# Nanobody changes at the helical face of a putative anti-sigma-factor antagonist

A phenylalanine projects from a helix of the target, surrounded by methionines and bordered by charged side chains. The target is an alphaproteobacterial protein of the putative anti-sigma-factor antagonist family, and the binder is a 118-residue nanobody.

Target sequence: MSITLSVQSAGNVATVVVRGALTSDTQTAFKQQVEPVLSNPSVSKIKLDFSGLQSIEAASSGMLMFLSATAKSKNKSLGVSNANQQVLAVMHKANLGKVLEIA

Starting nanobody: QVQLVESGGGLVQAGGSLRLSCVVSGSISSIYVVGWYRQAPGKQRELVAAISSGGLTYYVDSVKGRFTISKDNAKKTVYLQMNSLKPEDTADYFCNLIAQGEIIFEVWGQGTQVTVSS

Modelled complex:
């Protein structure tokens, strides 16, 4: 399993296109690729595009919660779009809609 | 360098209570999330509850109203108060920390067993 991110910036908005699977084996690579976007002072809105994300392990819910808390602490918004049914089910079971926009 | 030590697990009768503790050793930044996860035999590890450094709390539906997550900043400790325990709460419970260091890092504790007898 692998995970790759493509970051596209337009003004203050960064769209992060995620491909692969978010698991314990890929979580470090995911964290490392997202960190520059969270730290970029020109970015105020982060959109995670999950159209290429095939699956997410339930244990990875904490990483998404962390990204939400980090974005909020830096006055950035964080949202998720285009998640498939399996990924949405995991995210809803973990109540992630309380801390990030899910479209 | 950062370590998590869980305690408070044990055997309890259904309807009883336990309080789990997760002590964080070492230095961490002001931005973090601590979660309690559980894993029953043959099941995936699943989130139970989480708390952010800013005090936001999260619960899965199966524990809402029964479990409370809290933190004590002075003691660097995160608690999971588990009330009205049911046999289906039987699992290994793990503390997880995700925090900002030089890079984002994640730490798991070794776990503490909770067994709820009927």

Every structure and outcome here is computed, and none has been confirmed by experiment. Numbering runs sequentially along each chain and follows no antibody scheme. All changes are in the binder, and each variant is built on and compared with the best design so far, called the reference.

## Ile98→Trp

Problem. In which direction does Ile98→Trp shift affinity for the target?

Solution. Upward; predicted affinity rises greatly, and this variant becomes the reference. In CDR3, isoleucine rests against target Gly62, Met63 and Phe66. Tryptophan keeps these partners and also reaches target Gln27 and Lys31. Elsewhere, binder Ile31 gains contact with target Phe66, and the backbone of binder Ile104 hydrogen-bonds to target Lys31. The broad indole probably fills space that isoleucine leaves empty.

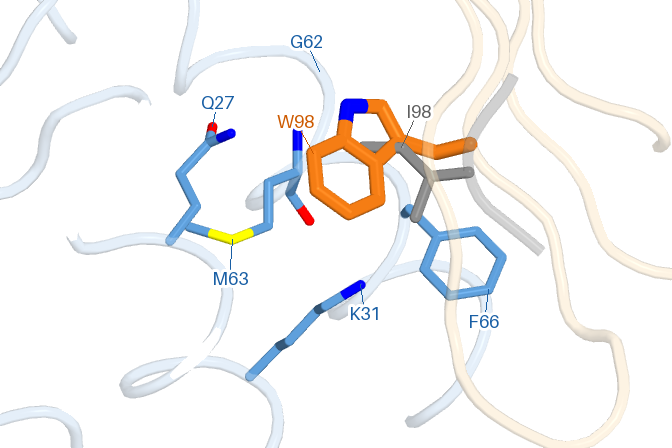
Ile98→Trp, with the old side chain gray, the new one orange, and target Gln27, Lys31, Gly62, Met63 and Phe66 blue. These views use one predicted model apiece and draw its polar contacts as dashes; the description keeps to bonds found in a majority of the models.

## Tyr58→Arg

Problem. What is the expected binding outcome of Tyr58→Arg?

Solution. Likely comparable to the reference, which stays. This CDR2 tyrosine lies against target Met65 and Val99. Arginine instead contacts target Asn95 and Lys98 and hydrogen-bonds to their backbone. The new polar contacts seem to offset the lost nonpolar ones.

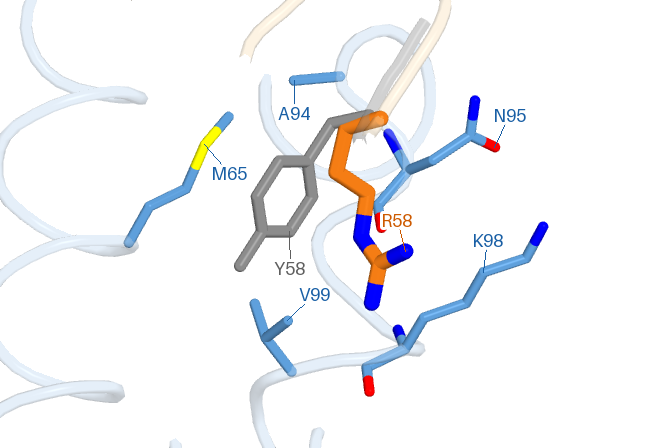
Tyr58→Arg beside target Met65, Ala94, Asn95, Lys98 and Val99.

## Ile104→Asn

Problem. Would Ile104→Asn tighten or loosen the grip on the target?

Solution. Loosen it, by prediction, so isoleucine stays. In CDR3 it fits against target Lys31, Glu35 and Phe66. Asparagine retains the Lys31 and Phe66 contacts and hydrogen-bonds to Glu35. However, binder Gln100 loses its own bond to that glutamate, and binder Ile31 loses target Phe66. A new hydrogen bond can evidently come at a neighbour's expense.

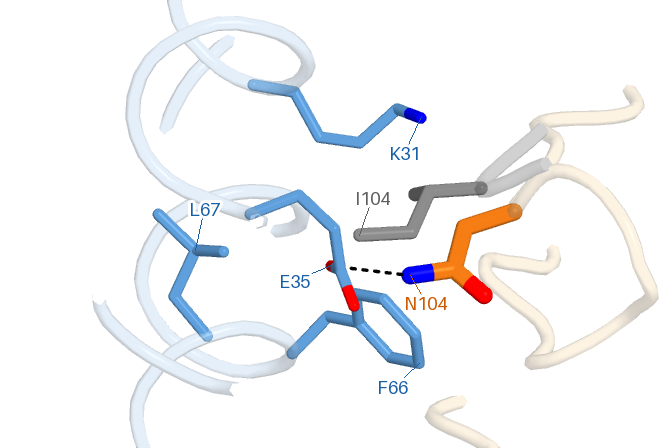
Ile104→Asn beside target Lys31, Glu35, Phe66 and Leu67.

## Gln100→Pro

Problem. Should Gln100→Pro be considered a downgrade from the reference?

Solution. Yes, a large predicted downgrade, and it is dropped. This CDR3 glutamine hydrogen-bonds to target Glu35, whereas the proline variant cannot be placed reliably on the target. Proline donates no hydrogen bond and restricts the backbone, and either property could contribute.

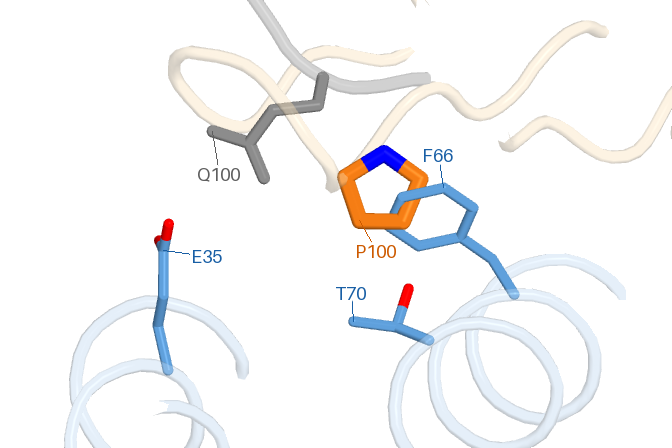
Gln100→Pro laid onto the reference pose, with target Glu35, Phe66 and Thr70.

## Gln100→Val

Problem. Can Gln100→Val be regarded as beneficial for engaging the target?

Solution. No, it is predicted to be highly detrimental, and glutamine stays. Valine touches target Phe66 but gives up the hydrogen bond to target Glu35. Since valine lacks proline's ring, the missing polar side chain is a plausible common cause.

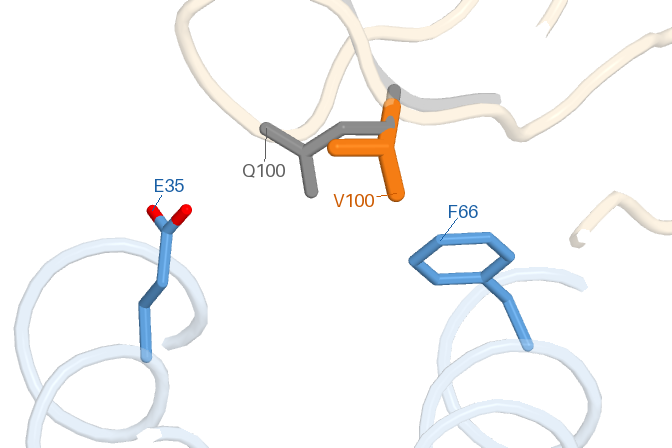
Gln100→Val beside target Glu35 and Phe66.

## Ile31→Phe

Problem. Which way does Ile31→Phe move affinity?

Solution. Downward; predicted affinity drops sharply, and the reference stands. This CDR1 isoleucine nestles against target Phe66, Ala69 and Ser73 along one helix. With phenylalanine, no dependable binding arrangement emerges. The rigid ring may be too bulky for the space.

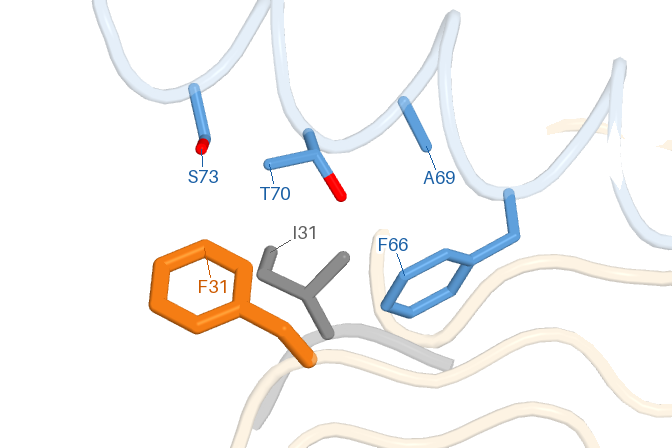
Ile31→Phe beside target Phe66, Ala69, Thr70 and Ser73.

## Thr57→Asn/Ile103→Phe

Problem. How is Thr57→Asn/Ile103→Phe expected to bind relative to the reference?

Solution. Predicted binding improves, and both changes are carried forward. In CDR2, Thr57 makes a backbone hydrogen bond to target Lys98, while Asn57 has no consistent partner in this variant. In CDR3, Ile103 has no consistent partner, while Phe103 grazes target Glu35. These contacts do not explain the gain, and neither change can be credited alone.

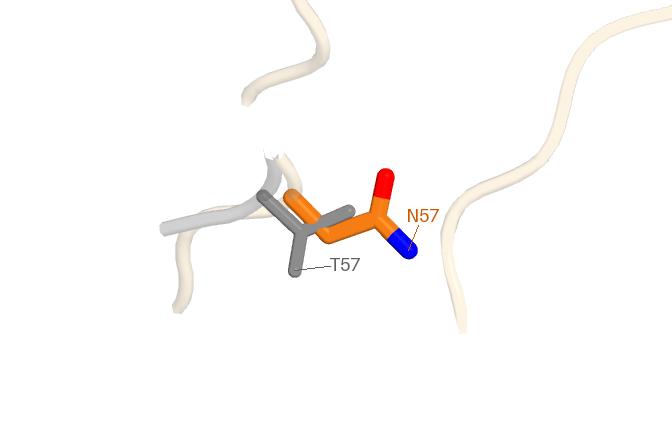
Thr57→Asn, with no target residue close enough to be drawn.

## Gln100→Leu

Problem. Would Gln100→Leu tighten or loosen the hold on the target?

Solution. It is expected to loosen it, so glutamine remains. The hydrogen bond to target Glu35 gives way to glancing contact with Glu35 and Phe66. Binder Ile31 trades target Ala69 for Thr70, and binder Ala50 loses target Met65. Leucine is close to glutamine in size, which suggests that the amide itself matters.

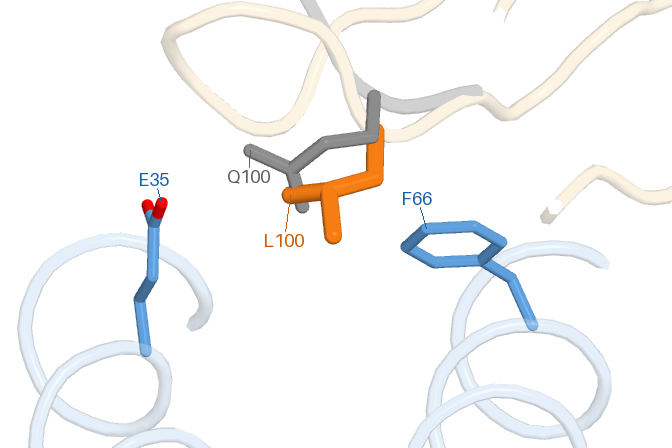
Gln100→Leu beside target Glu35 and Phe66.

## Tyr58→Asp

Problem. Should Tyr58→Asp be considered a downgrade from the reference?

Solution. No, it is a predicted upgrade and becomes the reference. Before this change, tyrosine lies against target Met65, Ala94 and Asn95 and hydrogen-bonds to the backbone of the latter two. Aspartate keeps only Met65, while binder Leu56 gains contact with target Val99.

The contacts alone do not account for the improvement. A smaller residue may let CDR2 settle differently. Negative charge might also suit nearby target Lys93 and Lys98, although arginine carries no evident penalty here, so charge is unlikely to be the whole explanation.

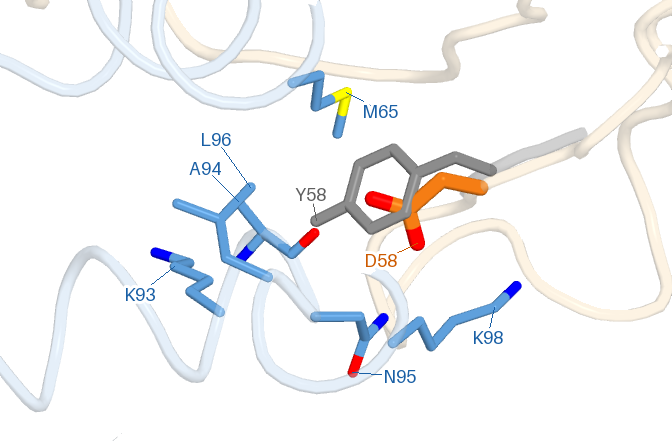
Tyr58→Asp beside target Met65, Lys93, Ala94, Asn95, Leu96 and Lys98.

## Gln100→Lys

Problem. Can Gln100→Lys be regarded as beneficial for binding?

Solution. No, it is computed to be severely detrimental and is discarded. Glutamine bonds to target Glu35, and lysine could in principle form a salt bridge there, yet the variant finds no trustworthy position on the target. The site appears to favor the geometry of a neutral amide over an opposite charge.

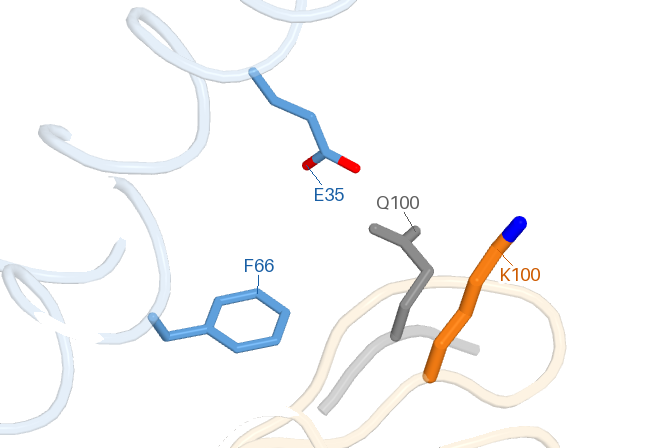
Gln100→Lys laid onto the reference pose, with target Glu35 and Phe66.

## Ile104→Leu

Problem. In which direction does Ile104→Leu shift affinity?

Solution. Downward; predicted affinity drops, and isoleucine is retained. Leucine preserves the backbone hydrogen bonds to target Lys31 and Glu35 and still rests on Glu35 and Phe66, but its side chain leaves Lys31. Binder Phe103 settles against target Glu35, while binder Gln100 loses its bond there. Asparagine at position 104 costs the same bond, so isoleucine's branched shape may help keep that pair aligned.

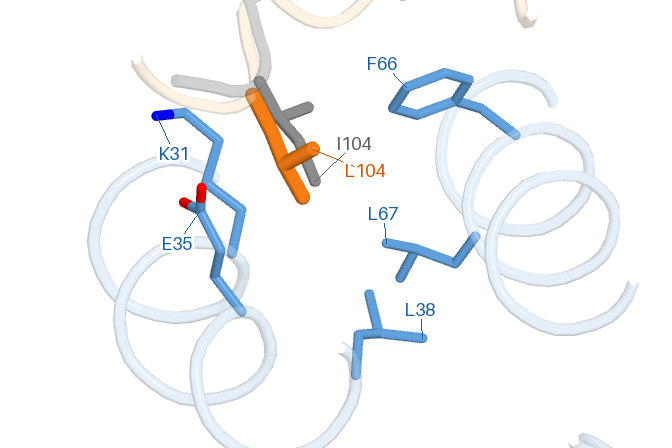
Ile104→Leu beside target Lys31, Glu35, Leu38, Phe66 and Leu67.

## Leu56→Ile

Problem. What binding outcome is expected for Leu56→Ile?

Solution. Likely comparable to the reference, which is kept. This CDR2 leucine leans on target Val99. Isoleucine only brushes it, while binder Asp58 picks up contact with target Asn95. The small differences may cancel.

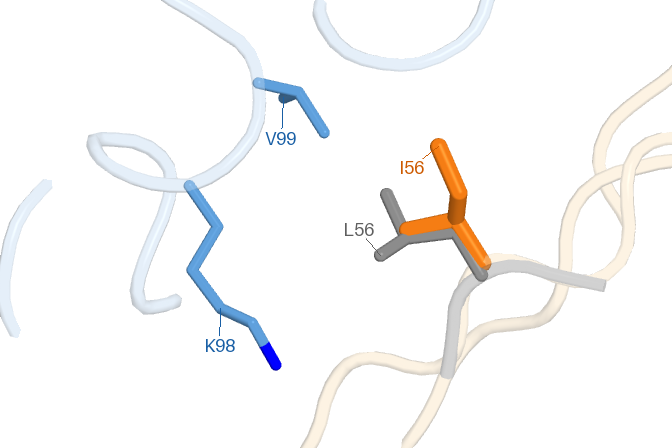
Leu56→Ile beside target Lys98 and Val99.

## Ser52→Leu

Problem. Would Ser52→Leu tighten or loosen the grip?

Solution. Loosen it greatly, as modelled, so serine stays. This CDR2 residue has no lasting contact with the target, yet leucine leaves the binder's placement uncertain. Lost side-chain contacts cannot explain this. Perhaps the larger residue crowds the interface or distorts the loop.

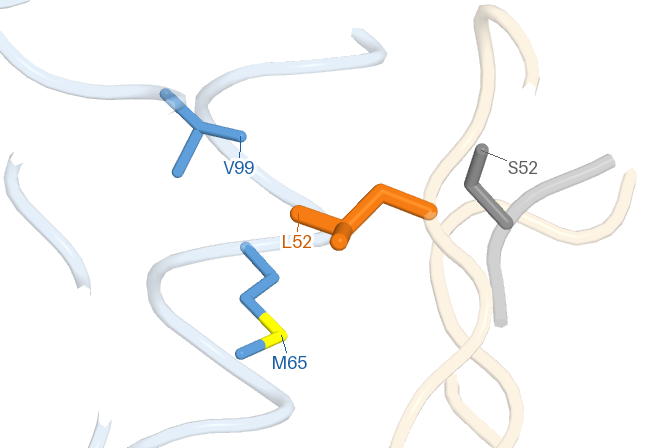
Ser52→Leu laid onto the reference pose, with target Met65 and Val99.

## Tyr32→Phe

Problem. Does Tyr32→Phe count as a downgrade from the reference?

Solution. No, it is predicted to be essentially a lateral move, and tyrosine remains. Either ring at this CDR1 position only skims target Phe66, and the hydroxyl appears to add little.

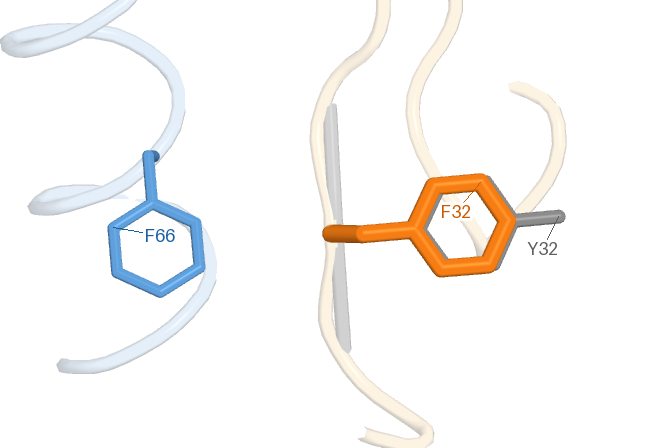
Tyr32→Phe beside target Phe66.

## Glu102→His

Problem. Can Glu102→His be regarded as beneficial for engaging the target?

Solution. No, it is expected to be inconsequential and is not adopted. This CDR3 glutamate has only marginal contact with target Glu35, and histidine has no regular partner. Binder Ile104 loses its backbone hydrogen bond to that target glutamate, with no apparent net cost.

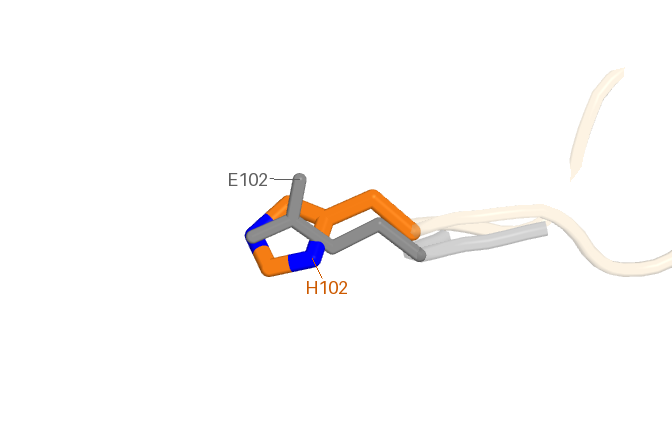
Glu102→His, with no target residue near enough to be drawn.

## Glu102→Lys

Problem. Which way does Glu102→Lys shift affinity?

Solution. Neither way; predicted affinity is about unchanged, and the reference stands. Lysine, like glutamate, scarcely reaches target Glu35. Reversing the charge could turn repulsion into attraction, but the position is probably too peripheral for that to count, consistent with the histidine result.

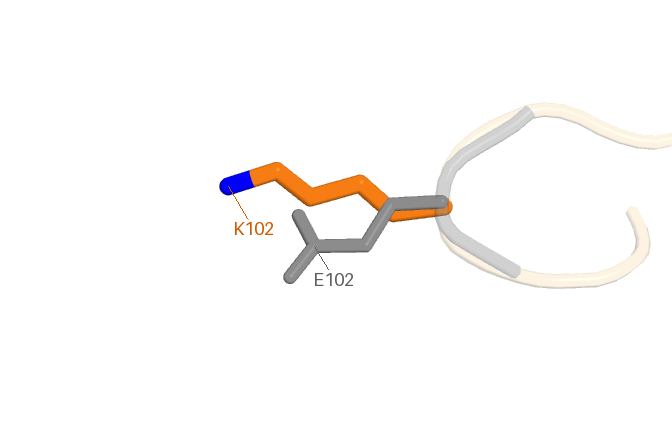
Glu102→Lys, with no target residue close enough to be drawn.

## The resulting design

The best design carries Thr57→Asn/Tyr58→Asp/Ile98→Trp/Ile103→Phe. It is predicted to bind far better than the starting nanobody, and its interface is modelled with confidence.

Final sequence: QVQLVESGGGLVQAGGSLRLSCVVSGSISSIYVVGWYRQAPGKQRELVAAISSGGLNDYVDSVKGRFTISKDNAKKTVYLQMNSLKPEDTADYFCNLWAQGEFIFEVWGQGTQVTVSS

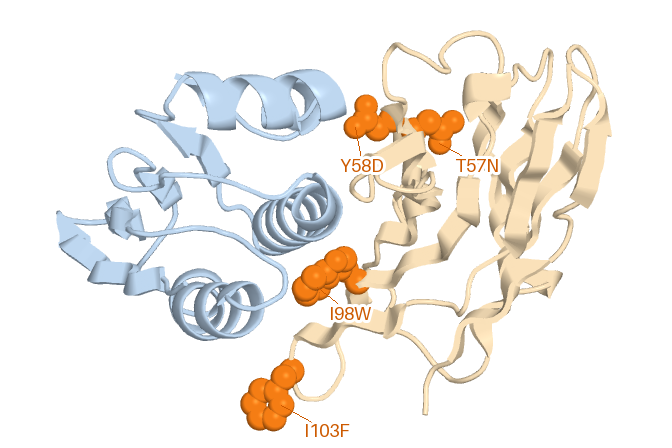
The whole final complex, with the target pale blue, the binder pale orange, and side chains that differ from the start as orange spheres.

## What this target wants from a binder

At the centre, the predictions favor a large aromatic side chain. Binder Trp98 spans target Gln27, Lys31, Gly62, Met63 and Phe66 and brings the largest computed gain. Binder Ile31, Val33 and Ile104 complete the nonpolar cover around that phenylalanine. Beside them, glutamine is preferred at binder position 100, where it hydrogen-bonds to target Glu35.

In CDR2, the predictions favor a small serine at 52 and aspartate at 58, the latter against target Met65. In the final model, the backbones of binder Asn57 and Tyr59 bond to target Lys98 and Asn95, respectively, although Asn57 is supported only together with binder Phe103. Binder Tyr37 bonds to the backbone of target Ala59 and Gly62, and binder Glu106 to target Gln27, but no variant tests their importance.

The changes tried at binder positions 32, 56 and 102 make little predicted difference. The predictions argue against added bulk at 31 or 52, against asparagine or even leucine at 104, and against giving up the glutamine at 100 for proline, a nonpolar side chain or lysine.